Designing a nanobody against a YcfA family protein

The target was a YcfA family protein: MSGLPVISGMQAIKAFSKAGWFPHRQVGSHVVLRKESSRVTLTVPKHKELKPGLLRKLIKASGLTVEEFEALLK

The starting nanobody, numbered sequentially along its chain, was: EVQLVESGGGLVQPGRSLTLSCAASGFISGIDYMGWYRQAPGKQRELVAAIGDGFTYYADSVKGRFTISRDNAKNSIYLQMNSLRPEDTALYYCAAISLLGGLTKYWGQGTQVTVSS

Predicted starting complex, target first:
């Protein structure tokens, strides 16, 4: 499907936070992330492995390239 | 468990400055972010500023006026609040956020900041 890494929701949340997407609140099993400079919110399931399509949508919504996102996973 | 102790609140005139402090103790190795929230009467609690590895965050309403900083040796964060306005009046809460095992937020008791003539 894609060259995206296989990661958990919590790993994604940590990576996005390094780009300024701050955990705002939790709704059920999902963590809502916000960035002050953006009207967009990211809603990330905190459970196990993210589906590649969802991760790709979240990365696109964040304004990061896949390469930039992968650099934040370290 | 993490314990948070805030200090530095008070009554000040518009245009003046205050520095809030928050000391963290207990199980701090699992904390990913610390920050300041505020809640004005009749309003929802809102994030004011946050600090973590490699980033700082400021709400639009405080950018250029407030500065968050961290002293790792004291496990403390500070909020320097300059050019205070009446609309900054609120109960300010220190918060610590852990992503370990899920999203967990720890709260202090709050410190009142009142900006009035």
């Amino acid at each position: 499907m894609s060259g995206l890494p296989v990661i958990s929701g919590m790993q994604a949340i940590k990576a996005f936070s390094k780009a300024g997407w701050f955990p705002h609140r939790q709704v059920g099993s999902h963590v809502v992330l916000r960035k002050e400079s953006s009207r967009v919110t990211l809603t990330v399931p905190k459970h196990k492995e993210l589906k590649p399509g969802l991760l790709r949508k979240l990365i696109k919504a964040s304004g990061l390239t896949v390469e930039e996102f992968e650099a934040l996973l370290k | 468990e993490v314990q948070l102790v805030e200090s530095g609140g008070g009554l000040v005139q518009p245009g003046r400055s205050l520095t809030l402090s928050c000391a963290a103790s207990g199980f701090i190795s699992g904390i990913d972010y610390m920050g300041w929230y505020r809640q004005a009467p009749g309003k929802q609690r809102e994030l004011v500023a946050a600090i973590g590895d490699g980033f700082t965050y400021y709400a639009d309403s405080v950018k250029g006026r407030f500065t968050i900083s961290r002293d790792n040796a004291k496990n403390s964060i500070y909020l320097q609040m300059n050019s205070l306005r009446p609309e900054d009046t609120a109960l300010y809460y220190c918060a610590a956020i852990s992503l370990l095992g899920g999203l967990t937020k720890y709260w202090g008791q709050g410190t009142q900041v009142t900006v009035s003539s």

All structures and binding effects here were predicted by a model, and experiments might tell a different story.

1. The first step, Y57W+G102D, made the nanobody far more likely to bind, by the model. In CDR2, Y57 had only grazed target E36, whereas the larger tryptophan lay against target G20 and F22. In CDR3, aspartate replaced a loosely placed glycine and hydrogen-bonded to target Q26, while the binder's G101 backbone gained a bond to target K46. Either mutation could have driven the gain, and both were carried forward.

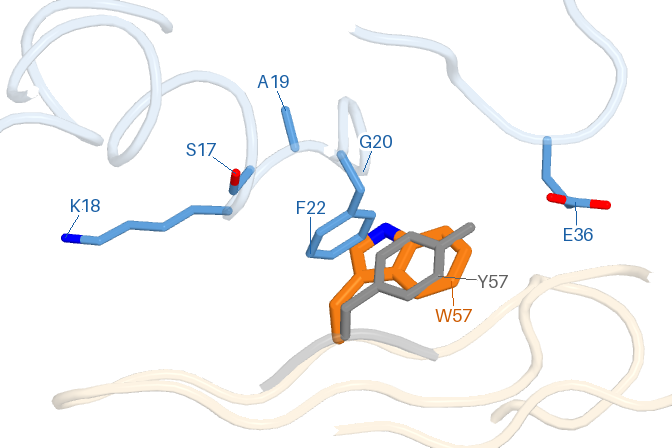
Y57W near target G20, F22 and E36, with the old side chain gray, the new one orange and target residues blue. In every panel, a dashed line is a polar contact in that particular model; the text follows the consensus of the predictions, so the two can differ.

2. W57Y+I97T left the nanobody less likely to bind than the best design so far, the model predicted. Tyrosine still reached target G20 and F22, but the smaller, polar threonine in CDR3 gave up isoleucine's contact with target P23. Binder K105 also lost its hydrogen bond to the backbone of target H24.

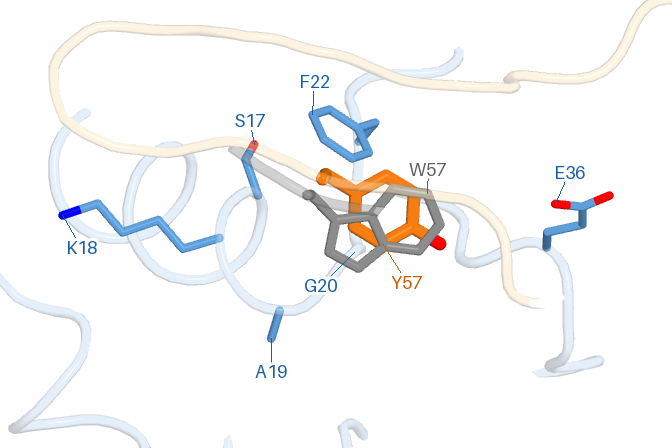
W57Y beside target G20 and F22.

3. With A50I+W57Y+D102S, predicted binding was about as likely as before, and the step 1 design stayed. In CDR2, I50 met target F22 as alanine had, and Y57 touched target A19 as well as G20 and F22. Serine lost the hydrogen bond to target Q26. Neither W57 nor D102 was therefore indispensable in this combination.

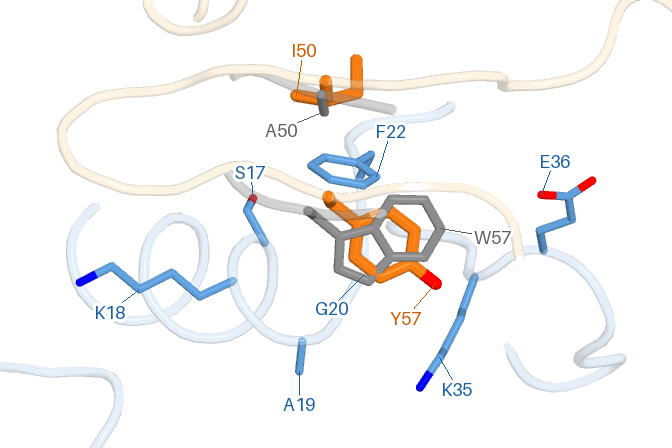
W57Y and A50I near target A19, G20 and F22.

4. The model found Y33K+I97L+D102S far less likely to bind. In CDR1, Y33 had hydrogen-bonded to target S17 and rested against P23, but lysine contacted only target F22. L97 preserved the contact with target P23, and serine again lost the bond to target Q26. Since step 3 had tolerated D102S, losing the ring at position 33 was a plausible cause.

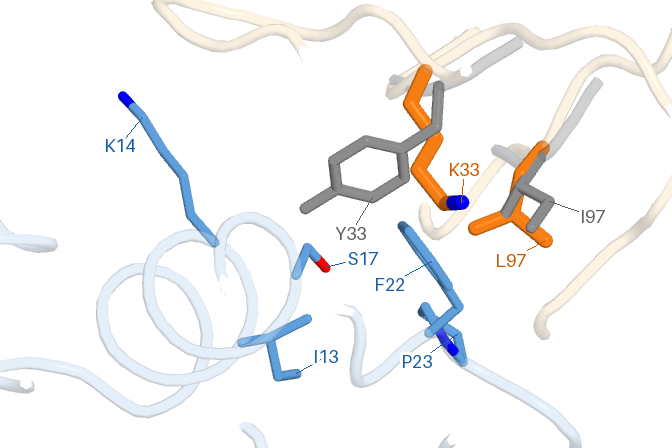
Y33K and I97L by target S17, F22 and P23.

5. F55G+I97W+L99I made binding far less likely in the model, which could not place the nanobody reliably. Previously, CDR2's F55 had covered target S17, K18 and F22, while CDR3's I97 and L99 had met target P23. A tryptophan may have crowded that space, but there were no dependable new contacts to check.

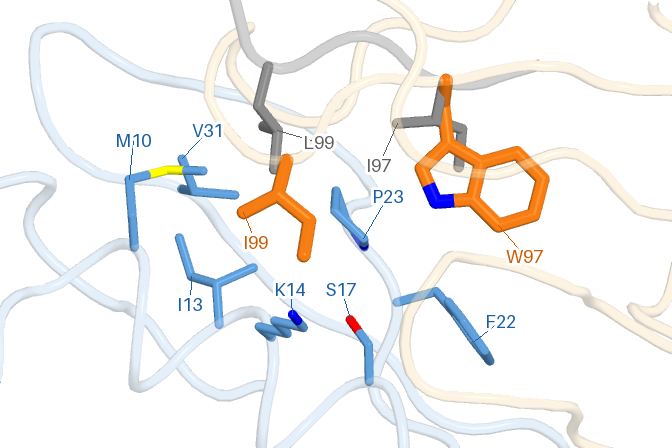
L99I and I97W overlaid on the earlier pose, near target M10, F22 and P23.

6. I97A+L99F+K105R was also predicted to be far less likely to bind, with no trustworthy arrangement of the complex. These CDR3 mutations resized the side chains facing target M10 and P23 and replaced the lysine bonded to target H24. Their separate effects remained unknown.

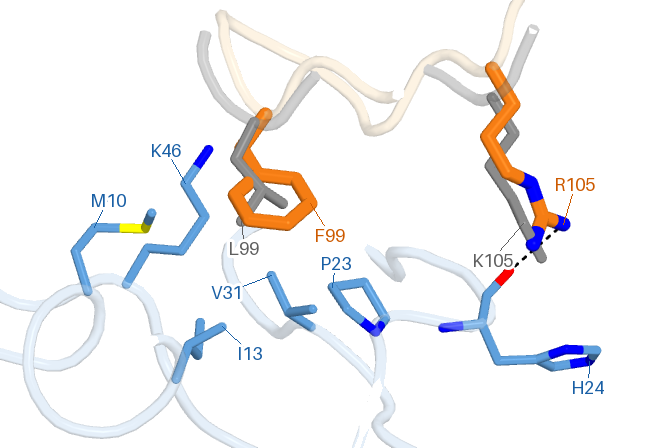
L99F and K105R with target M10, P23 and H24.

7. After Y33E+F55D+D102R, the modelled likelihood of binding fell sharply, and the nanobody's position became uncertain. Two rings lying over target S17, F22 and P23 had become acids, and the partner of target Q26 had reversed its charge. Burying charges against largely nonpolar surface may have been too costly.

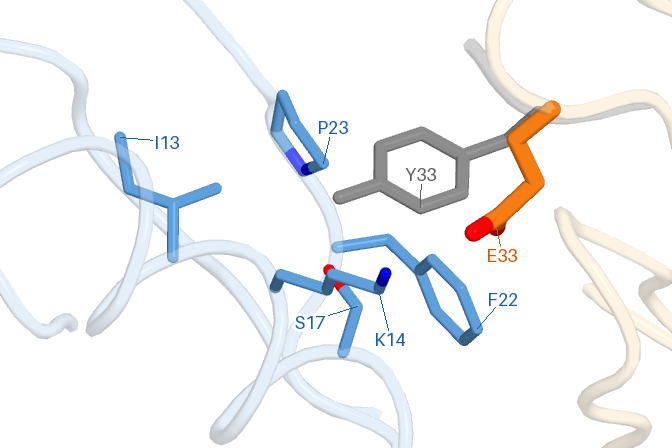
Y33E overlaid on the earlier pose, near target S17 and P23.

8. D53G+W57Y gave a design far less likely to bind, by the model. CDR2 position 53 made no stable contact before or after, and tyrosine still met target G20 and F22, so the mutated sites did not explain the drop. Elsewhere, binder Y33 traded target P23 for F22, binder F55 left target S17, and binder L47 lost a backbone bond to target E36. Perhaps glycine loosened the loop.

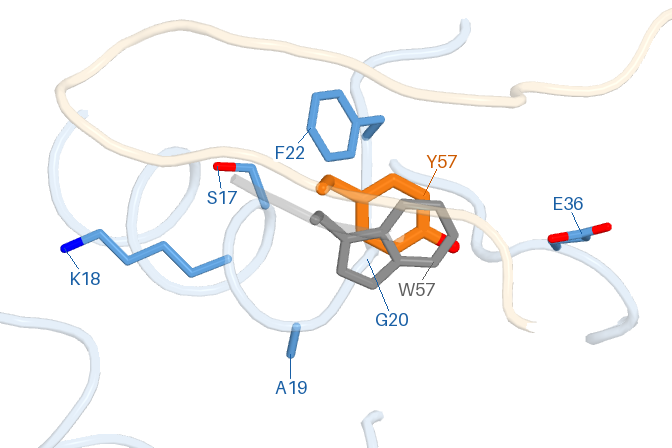
W57Y next to target G20, F22 and E36.

9. For F55A+K105E, the model judged binding far less likely. Alanine gave up the ring's packing and only brushed target S17, while glutamate lost lysine's bond to the target H24 backbone. The nanobody shifted, and its I97 left target P23. A new salt bridge between binder D32 and target K14 apparently did not compensate.

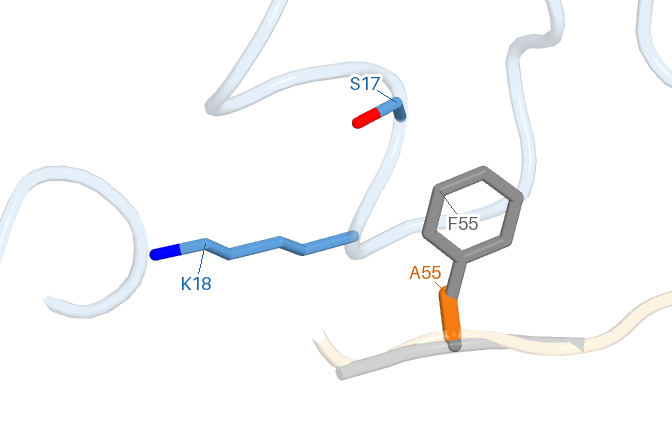
F55A beside target S17 and K18.

10. Y33E+D53N+L103F came out far less likely to bind in the prediction. E33 kept the hydrogen bond to target S17 but lost the ring's packing, and N53 stayed out of contact. In CDR3, F103 added target H24 to leucine's contacts, yet binder D102 and K105 lost their hydrogen bonds. The bulkier residue may have displaced its neighbours.

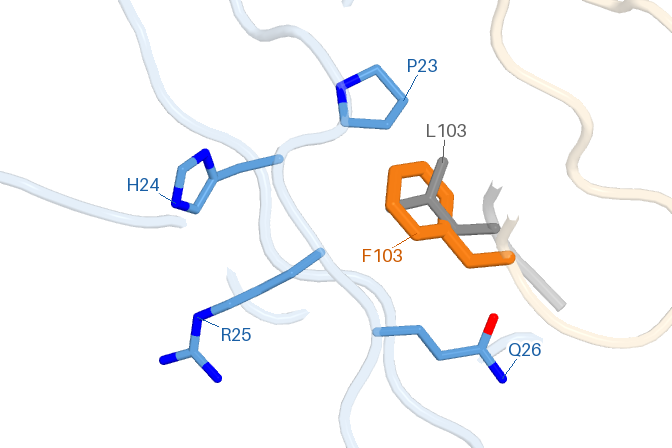
L103F along target P23, H24, R25 and Q26.

11. W57Y+L103W made binding far less likely, according to the model, and yielded no reliable complex. Binder L103 had fitted along target strand residues P23, R25 and Q26. Because step 3 had tolerated W57Y, an oversized residue at 103 was a reasonable suspect, though it was not tested alone.

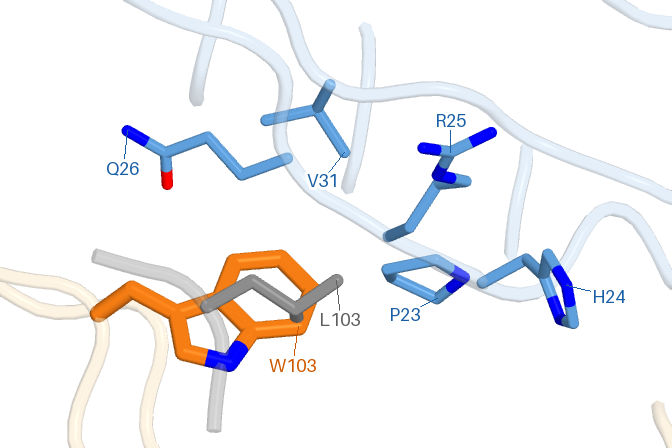
L103W near target P23, R25, Q26 and V31.

12. G30I+Y33W+F55A made the nanobody more likely to bind, by the model. W33 kept tyrosine's hydrogen bond to target S17 and its contact with P23, and the broader ring also reached target F22. CDR1 position 30 remained out of contact, and A55 only skimmed the target. Binder D32 formed a salt bridge with target K14, as in step 9, suggesting that removing F55 allowed it. Target E36 also exchanged a backbone bond from binder L47 for one from Y58, and no longer sat near the like charge of binder E46. All three mutations entered the best design so far.

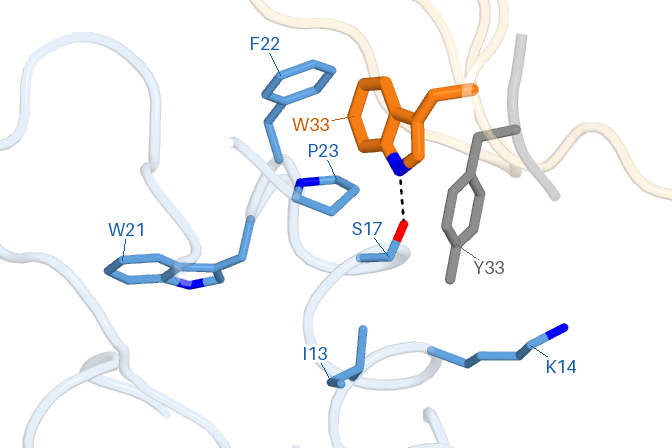
Y33W among target S17, F22 and P23.

13. Against that design, D53H+L99Y was predicted to be far less likely to bind. Histidine settled against target helix residues S17 and K18, where aspartate had hardly reached. Y99 kept leucine's contacts and extended to target K14 and S17, hydrogen-bonding to the latter. However, binder D32 lost its salt bridge, W33 its packing against target S17, and W57 its contact with target F22. The new contacts seemed to come at the expense of better ones.

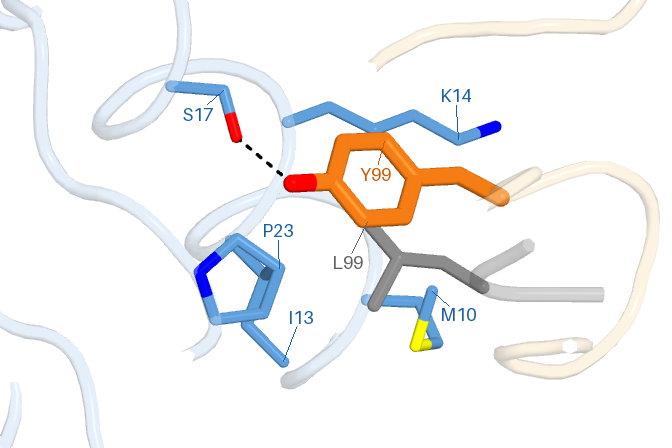
L99Y with target M10, I13, K14, S17 and P23.

14. With D53L+L99R, the model made binding far less likely and found no convincing placement. Binder L99 had occupied a hydrophobic patch formed by target M10, I13 and P23. Arginine probably suited that patch poorly, especially beside the positive target K14, although D53L may have contributed.

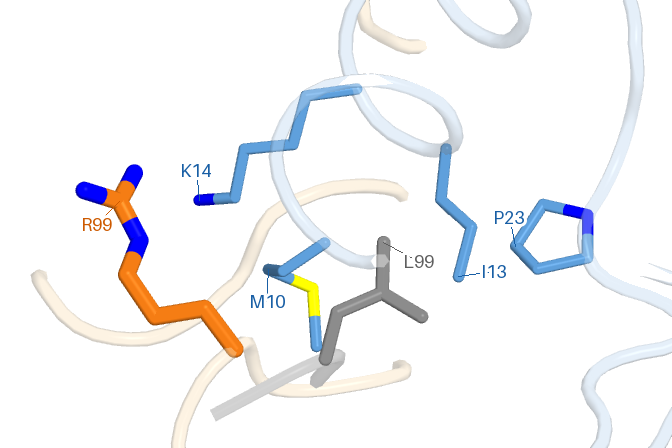
L99R overlaid on the earlier pose, near target M10, I13, K14 and P23.

15. W33Y+W57Y+D102G restored three starting residues and was far less likely to bind in the model, which left the docking unresolved. It shrank both rings on target F22 and removed the side chain bonded to target Q26. With binder F55 already gone, too little aromatic surface may have remained.

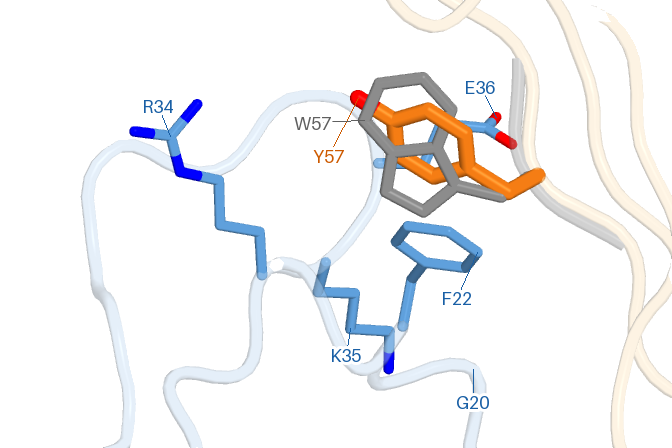
W57Y overlaid on the earlier pose, near target F22, K35 and E36.

16. L99M+D102A+L103Y was less likely to bind, the model indicated. Methionine traded target I13 for K14, and alanine lost the bond to target Q26. Y103 added hydrogen bonds to the target backbone from P23 to R25, but lost leucine's backbone bond to target Q26. Binder W33 and W57 also lost packing against target S17 and F22, respectively, so the losses apparently outweighed the gains.

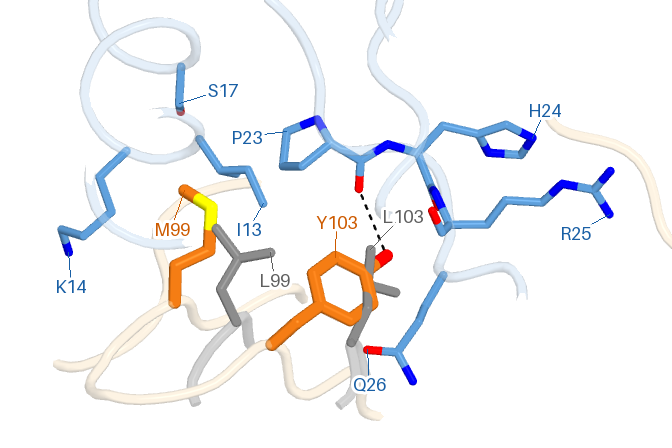
L103Y and L99M near target K14, P23, H24 and R25.

The best design overall came from step 12. It carried G30I+Y33W+F55A+Y57W+G102D, had a confidently modelled interface and was predicted to be far more likely to bind than the start: EVQLVESGGGLVQPGRSLTLSCAASGFISIIDWMGWYRQAPGKQRELVAAIGDGATWYADSVKGRFTISRDNAKNSIYLQMNSLRPEDTALYYCAAISLLGDLTKYWGQGTQVTVSS

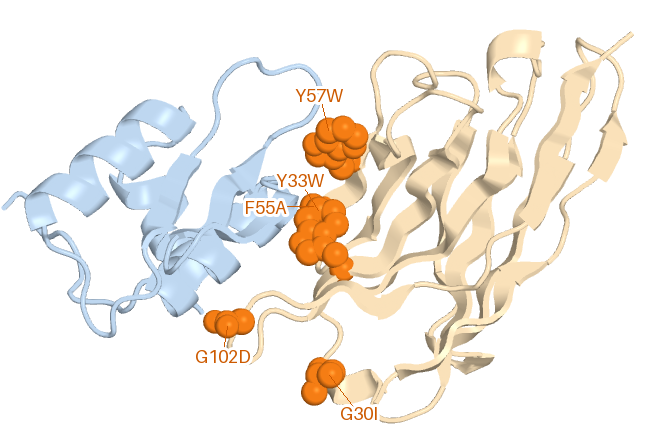
The final complex, with the target pale blue, the binder pale orange and side chains that differ from the start as orange spheres.

The predictions favored a binder that covered target F22 and P23 with nonpolar side chains: tryptophans at 33 and 57, supported by binder L47, A50 and I97. At binder position 33 they preferred a ring that could also hydrogen-bond to target S17, and alongside that tryptophan, position 55 could be small. Leucine suited both 99, on target M10, I13 and P23, and 103, along the target strand.

Around that core, the favored design paired binder D32 with target K14, binder D102 with target Q26, and binder K105 with the target H24 backbone. Binder Y58, D60 and K63 held the target loop at E36 and S37. Mutations always came in groups, so the cautions are inferences, but the predictions disfavored charges at binder positions 33 and 99, an acid at 105, and aromatic bulk at 97, 99 or 103, even when it added contacts.